A surface that places the edge of a β-sheet beside a helix poses a mixed chemical problem: a binder has to satisfy exposed backbone groups, cover nonpolar side chains and accommodate the charges around them. Here that surface belongs to [ribosomal protein bS18]-alanine N-acetyltransferase from Myxococcia, possibly a single domain of it, and the binder is a 70-residue miniprotein. Every structure, and every gain, loss or lack of effect described here, is a computed estimate rather than a measurement.

Target sequence: MTHHDLPKVMDIQRVAFTNPWSFDMVQKELTQEWSTVLLVEEDGPGGVEVRGFSIFWLVTDEMHLLNVAIDHAHRRRGLGRLVIEASLEKARAHKCRIATLEVRRSNDAAIALYGSLGFRAVGMRPAYYTDNREDAVVMIKDF

Starting binder: HRYRFQLRITVSNGDRRITIYIINTQESPEPLSDAERRAFHRAARAEHFPATHALLARRFPGWRIEMEIE

Folding the sequences together gives this model.
């Protein structure tokens, strides 16, 4: 991802999350050796559009999926699934044994999507999200 | 020295074009030689191409798949 893509990523973050990562946080992730950014774009009538992205760490034999945002304005859950599937393939190529993530307890759609990809719920982190003190469901996938 | 590497994978048919970017940063205490850069590109291609290509071929049957490392 180039610095020209950052404004588009920030636009998706603002729409997708009530407490999005700041510009500085995303920019910092672009410089971290253990961090990977995956971006999906599609050509459209008005030019190239960012459809979704993920930010994840590959540390030893574990993948940590930190941030996933999909442009939900489109009815294409298939591109959201693609973002996650492509991220998991990168982790598999890195020889990861597990992938882990946190997701809002109320986000049934995301939990169902992760479940369809082999993640299972293994716990909760109470009051994990600072904006509304919502619990996070912790999910793990074995590769 | 920080080196940002970008894998660009394009999936297209006559109507649509979808591009996937995978971006990493590698830290090196010395500037990378041309030989080291080429070796990195070969390794990244070998690491990603077979499995990523299989995923995309399954998800976009009949679409053209192109891969480039930058």
């Amino acid at each position: 991802m180039t610095h020209h893509d950052l404004p588009k990523v920030m636009d998706i973050q603002r729409v997708a999350f009530t407490n999005p990562w700041s510009f500085d946080m995303v920019q910092k992730e672009l410089t971290q050796e253990w961090s990977t950014v995956l971006l999906v774009e599609e050509d459209g009538p008005g030019g190239v559009e960012v459809r979704g992205f993920s930010i994840f760490w590959l540390v030893t034999d574990e993948m940590h999926l930190l941030n996933v945002a999909i442009d939900h304005a489109h009815r294409r859950r298939g591109l959201g699934r693609l973002v996650i599937e492509a991220s998991l393939e990168k982790a598999r190529a890195h020889k990861c044994r597990i992938a882990t993530l946190e997701v809002r307890r109320s986000n049934d759609a995301a939990i169902a999507l992760y479940g369809s990809l082999g993640f299972r719920a293994v716990g909760m982190r109470p009051a994990y999200y600072t904006d509304n003190r919502e619990d996070a469901v912790v999910m793990i996938k074995d590769f | 020295h920080r080196y940002r590497f970008q894998l660009r994978i394009t999936v297209s048919n006559g109507d649509r074009r979808i591009t996937i970017y995978i971006i990493n940063t590698q830290e090196s205490p010395e500037p990378l030689s041309d030989a080291e850069r080429r070796a990195f590109h070969r390794a990244a291609r070998a690491e990603h191409f077979p499995a990523t290509h299989a995923l995309l071929a399954r998800r976009f049957p009949g679409w053209r798949i192109e891969m480039e490392i930058e």

At the outset, the binder's second strand pairs with the target's strand from Val37 to Asp43, while its first helix lies against the target helix bearing Leu82, Glu85, Ala86 and Lys90. Each trial alters the binder in the best design so far and is compared with that design. Changes are dropped unless described as kept.

In the first trial, threonine in place of Ile23 is predicted to be very damaging. This second-strand isoleucine touches the target's Met1 and forms a backbone hydrogen bond with its Val37. With threonine, the binder has no reliable placement. Both side chains are β-branched and suit a strand, so the loss of nonpolar surface is the likelier cause.

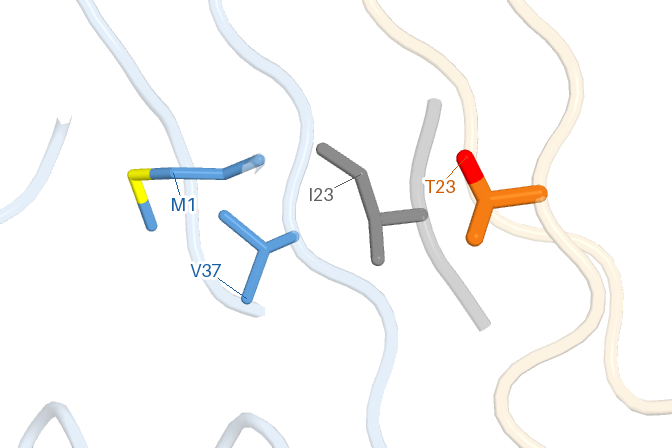
Threonine in place of Ile23, overlaid on the earlier pose near target Met1 and Val37, with the old side chain gray, the new one orange and target residues blue. Each close-up shows one of several predicted models, with close polar atoms joined by dashes; a bond that most other predictions lack is treated as absent in the text.

Glutamate in place of Leu56 is computed to be highly unfavorable. The leucine, in the first helix, only grazes the target's Leu82, yet the variant has no dependable binding position. A charge may be poorly accommodated beside that nonpolar residue, or the leucine may support the binder's own core.

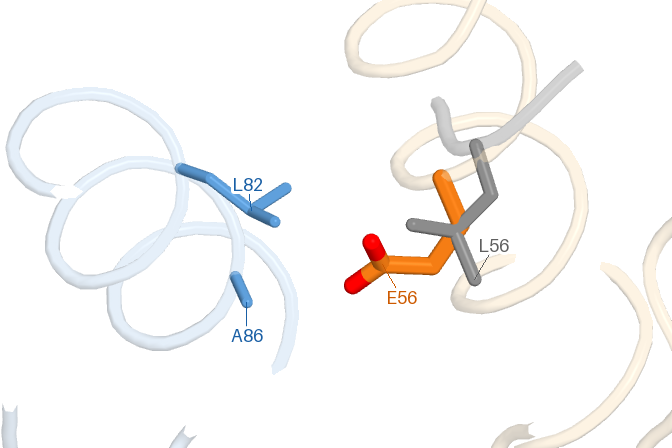
Glutamate in place of Leu56, overlaid on the earlier pose near target Leu82 and Ala86.

Glycine in place of Arg17 is predicted to weaken binding sharply. The arginine, at the start of the second strand, rests against the target's Asp43 and pairs with its backbone. Glycine could make the same hydrogen bond, but its flexibility may fray the strand, and no convincing complex emerges.

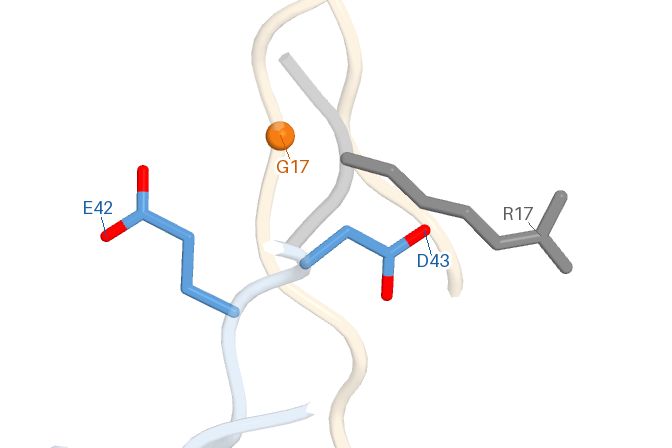
Glycine in place of Arg17, superimposed on the earlier pose beside target Glu42 and Asp43.

Glutamine in place of Arg4, in the first strand, is predicted to be advantageous. Arginine's hydrogen bond to the backbone of the target's Met1 gives way to glancing contacts with its Asp5 and Leu30. Elsewhere, binder Leu55 gains contact with target Glu89, while binder Glu47 leaves target Ala93. These exchanges do not readily explain the gain. Gln4 is kept.

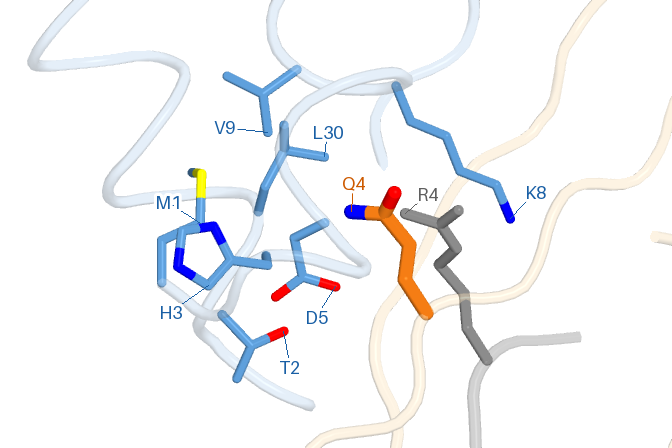
Glutamine in place of Arg4, with target residues including Met1, Asp5 and Leu30.

Alanine in place of Arg2, together with isoleucine in place of Leu55, is far inferior by the score. The first strand loses its contact between position 2 and the target's Thr31. In the helix, isoleucine still reaches the target's Glu85 and Glu89 but misses Ala86, and its β-branch is less suited to a helix. Either change could be responsible.

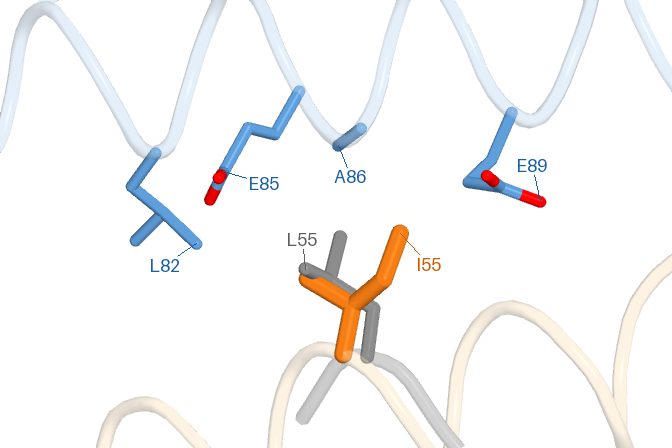
Isoleucine in place of Leu55, with target Leu82, Glu85, Ala86 and Glu89.

Serine in place of Ile22 and valine in place of Thr25, both in the second strand, are together computed to be unfavorable. Serine retains contact with the target's Lys90 and adds a hydrogen bond to it, but gives up Leu38. Valine touches the target's Leu30 and Thr31 but lacks the hydroxyl that bonded to the Leu30 backbone. The new interactions apparently fail to repay the old.

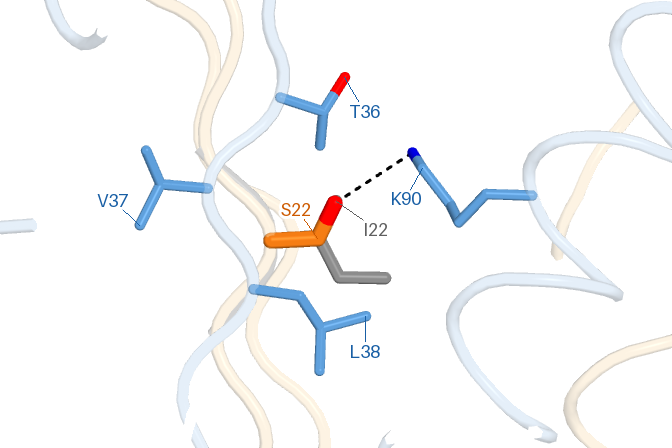
Serine in place of Ile22, near target Leu38 and Lys90.

Glycine in place of Ile20 is predicted to be severely damaging. From the middle of the paired strand, isoleucine covers the target's Leu38 and Val40. Removing the side chain probably both uncovers this nonpolar patch and loosens the strand, and the binder finds no trustworthy position.

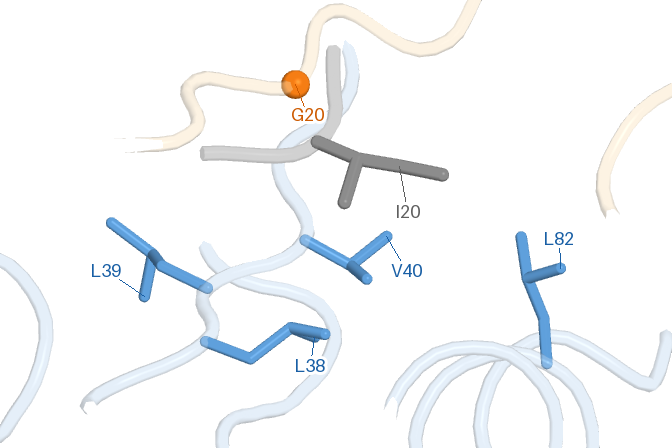
Glycine in place of Ile20, overlaid on the earlier pose near target Leu38, Val40 and Leu82.

With glutamine in place of Ile23 and aspartate in place of Glu27, binding is predicted to weaken greatly. Ile23, by now touching the target's Leu30, also pairs with its Val37. The variant binds in a different pose, where Gln23 instead hydrogen-bonds to the target's Met1 backbone and Asp27 meets its Thr31, which glutamate only brushed. A second polar residue fares badly at position 23, though the aspartate may share the blame.

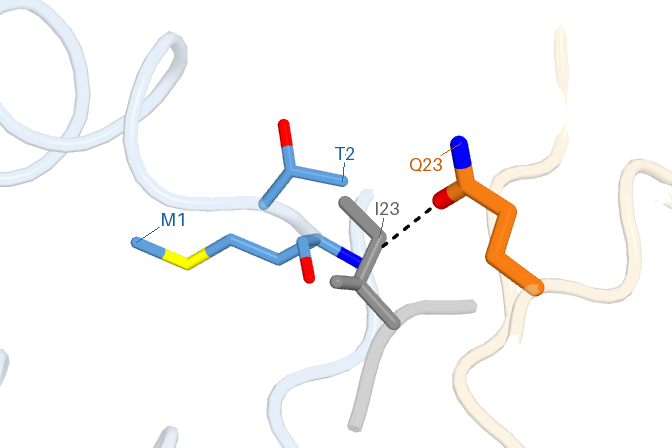
Glutamine in place of Ile23, with the old binder laid onto the new pose near target Met1 and Thr2.

Leucine in place of Ile22, combined with tryptophan in place of Phe60, is computed to be strongly unfavorable. Ile22 contacts the target's Leu38 and Lys90, and Phe60, in a loop, contacts its Leu82. The variant cannot be placed with confidence. Both replacements are hydrophobic, which suggests that shape or bulk matters at one or both positions.

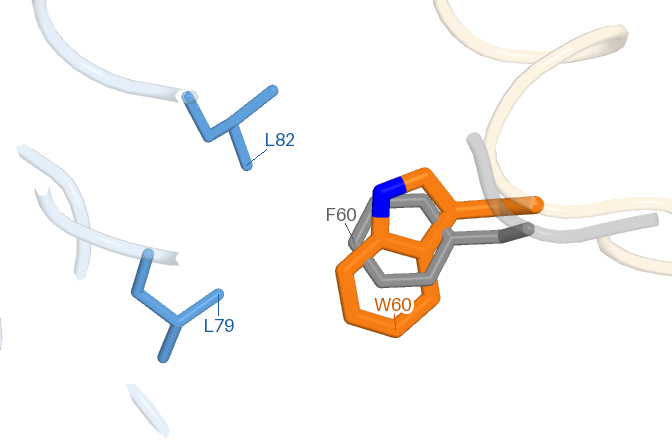
Tryptophan in place of Phe60, overlaid on the earlier pose beside target Leu79 and Leu82.

Lysine in place of Glu27, along with phenylalanine in place of Thr52, is predicted to strengthen binding greatly. Glutamate only skimmed the target's Thr31 and Glu33, whereas lysine lies against Glu33 and brings the opposite charge. Thr52, in the first helix, had no lasting target contact, but the phenyl ring reaches the target's Ala86, Glu89 and Lys90, as binder Leu55 lets go of Glu89. Charge matching and a better-filled helix interface may both contribute. Lys27 and Phe52 are kept alongside Gln4.

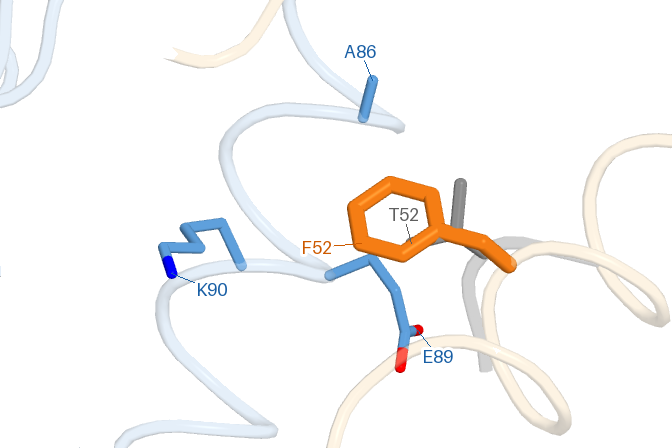
Phenylalanine in place of Thr52, with target Ala86, Glu89 and Lys90.

Aspartate in place of Lys27 is predicted to be highly damaging. Lysine's contact with the target's Glu33 is replaced by two negative charges close together, and the binder adopts another pose. This single change suggests that charge matters here, although it does not reveal how much of the preceding gain came from lysine.

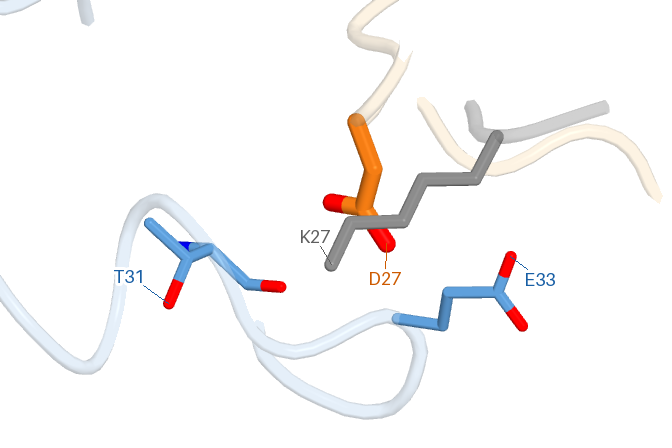
Aspartate in place of Lys27, with the old binder laid onto the new pose near target Thr31 and Glu33.

Lysine in place of Arg2 plus methionine in place of Glu47 is much inferior by the score. Arg2 rests on the target's Thr31, and Glu47, in the helix, is back against its Ala93. Both contacts become marginal. Binder Ile20 also loses target Val40, and binder Ala51 loses target Glu89, so the interface appears to loosen beyond the changed positions.

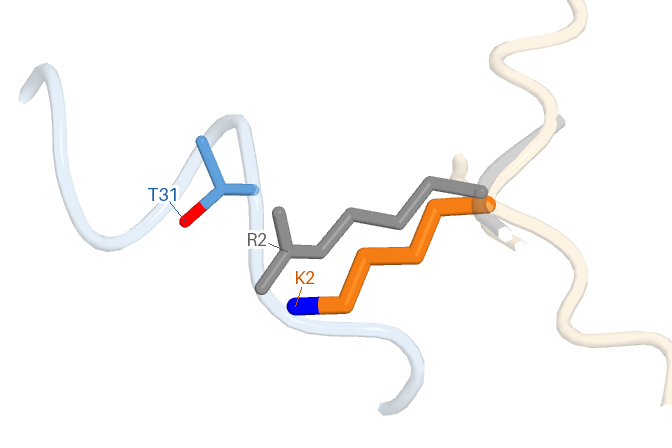
Lysine in place of Arg2, beside target Thr31.

Valine in place of Ile22 and glutamine in place of His48 are jointly computed to be very unfavorable. The shorter valine reaches neither Leu38 nor Lys90 on the target, and glutamine loses the helical histidine's hydrogen bond to Lys90. The pose shifts, drawing the first strand into new contacts while binder Arg16 and Arg17 release target Glu42 and Asp43. Losing two holds on Lys90 at once may allow this slippage.

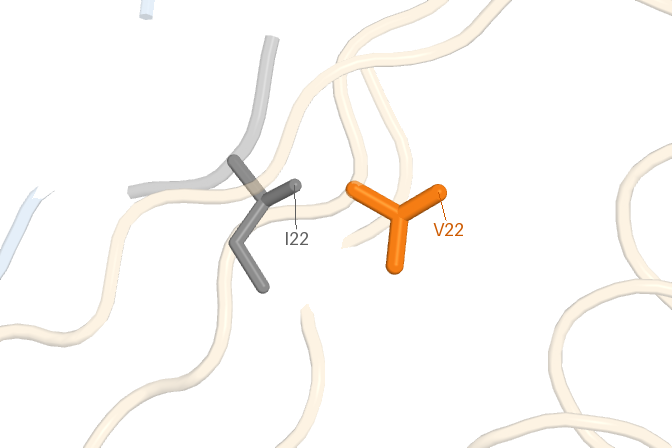
Valine in place of Ile22, with the old binder laid onto the new pose and no target residue near enough to draw.

Histidine in place of both Glu47 and Ala51 is predicted to weaken binding. His47 adds a hydrogen bond to the target's Ala93 backbone, while His51 hydrogen-bonds to its Glu89 and extends to Arg92 and Ala93. Binder Tyr3 gains contacts too. However, binder Ile20 loses target Val40 and binder Lys27 loses target Glu33, so gains along the helix may come at the paired strand's expense.

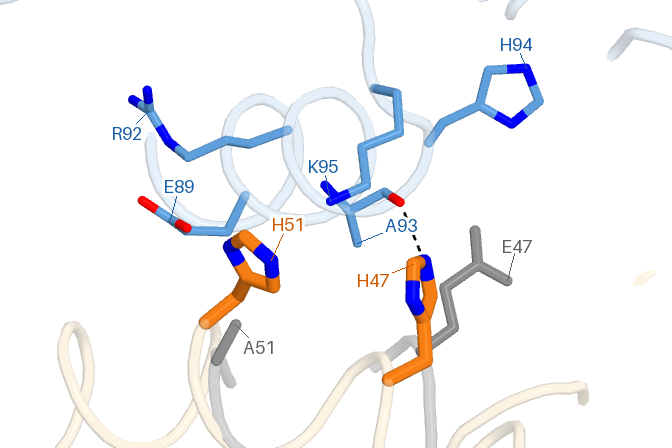
Histidine in place of Glu47 and Ala51, near target Glu89, Arg92 and Ala93.

Alanine in place of Ile18 is computed to be highly unfavorable. The isoleucine lies against the target's Glu42, and trimming it leaves no credible binding position. Alanine offers less surface and favors strands less, either of which could undermine this end of the pairing.

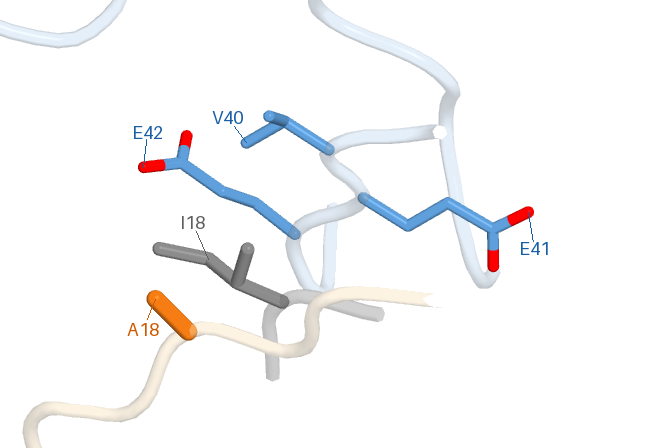
Alanine in place of Ile18, with target Val40, Glu41 and Glu42.

Isoleucine in place of Tyr21 is predicted to be tolerated, with essentially no change. It preserves the backbone hydrogen bond to the target's Leu39 and the side-chain contacts with Leu39 and Glu41, while binder Ile20 trades target Val40 for Ala86. The aromatic ring seems dispensable when another strand-favoring hydrophobe replaces it. With no gain, Tyr21 stays.

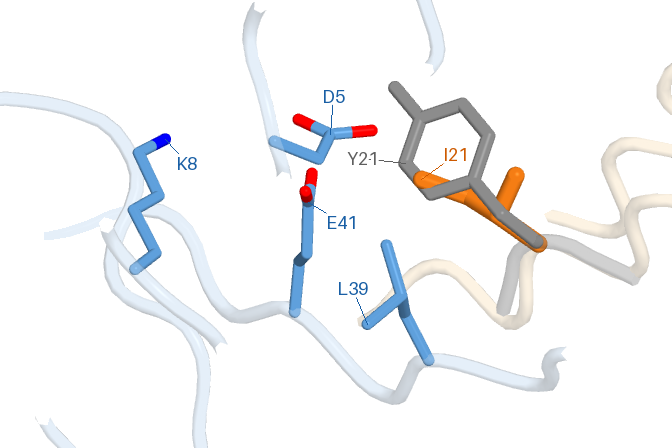
Isoleucine in place of Tyr21, near target Leu39 and Glu41.

Methionine in place of Gln6, paired with tyrosine in place of Arg16, is predicted to be very damaging. Gln6, in the first strand, only brushes the target's Thr2 and Asp5, while Arg16, in a loop, forms a salt bridge with its Glu42. The variant has no reliable pose. Losing the salt bridge is a plausible cause, but the methionine's part is unresolved.

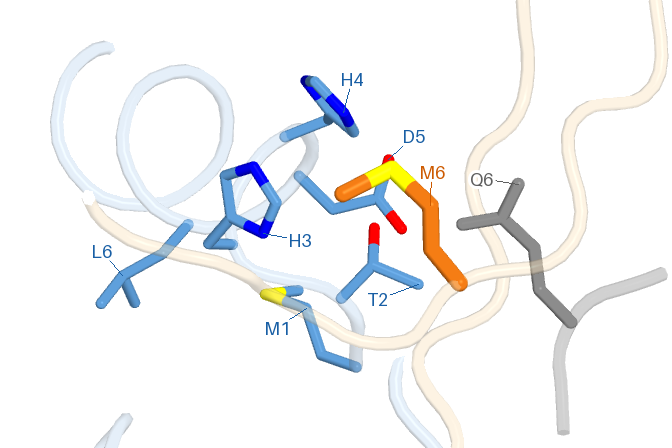
Methionine in place of Gln6, overlaid on the earlier pose near the target's N-terminal residues, including Thr2 and Asp5.

The best design overall carries glutamine in place of Arg4, lysine in place of Glu27 and phenylalanine in place of Thr52. It is far superior to the start by the score, and its interface is predicted with confidence.

Final binder: HRYQFQLRITVSNGDRRITIYIINTQKSPEPLSDAERRAFHRAARAEHFPAFHALLARRFPGWRIEMEIE

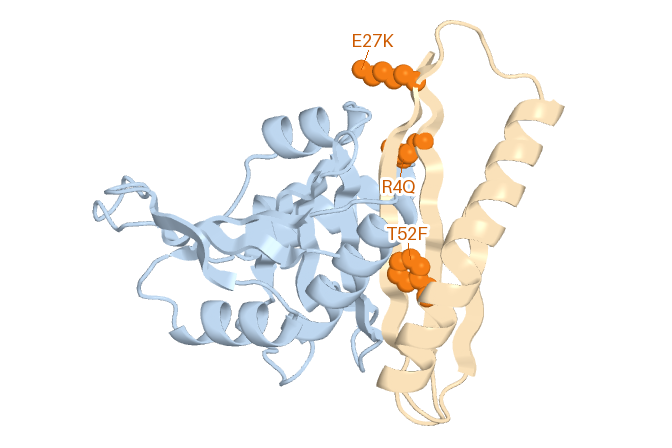
The final complex, with the target pale blue, the binder pale orange and side chains that differ from the start as orange spheres.

For this target, the predictions favor a continuous binder strand whose positions 17, 19, 21 and 23 pair with the target's Asp43, Glu41, Leu39 and Val37. They favor isoleucine at 18, 20 and 23, and probably at 22, which was only changed in combination. Position 21 accepts tyrosine or isoleucine. Basic residues at binder positions 16, 17 and 27 suit the target's Glu42, Asp43 and Glu33, and glutamine is preferred to arginine at 4. Against the target's helix, the favored arrangement has binder Phe52, Leu55, Leu56 and Phe60 supplying nonpolar surface and His48 hydrogen-bonding to target Lys90, though of these only Leu56 was tested alone. The predictions argue against glycine in the paired strand, smaller or polar replacements for its isoleucines, acidic residues at 27 or 56, and extra hydrogen bonds gained at the cost of existing nonpolar contacts.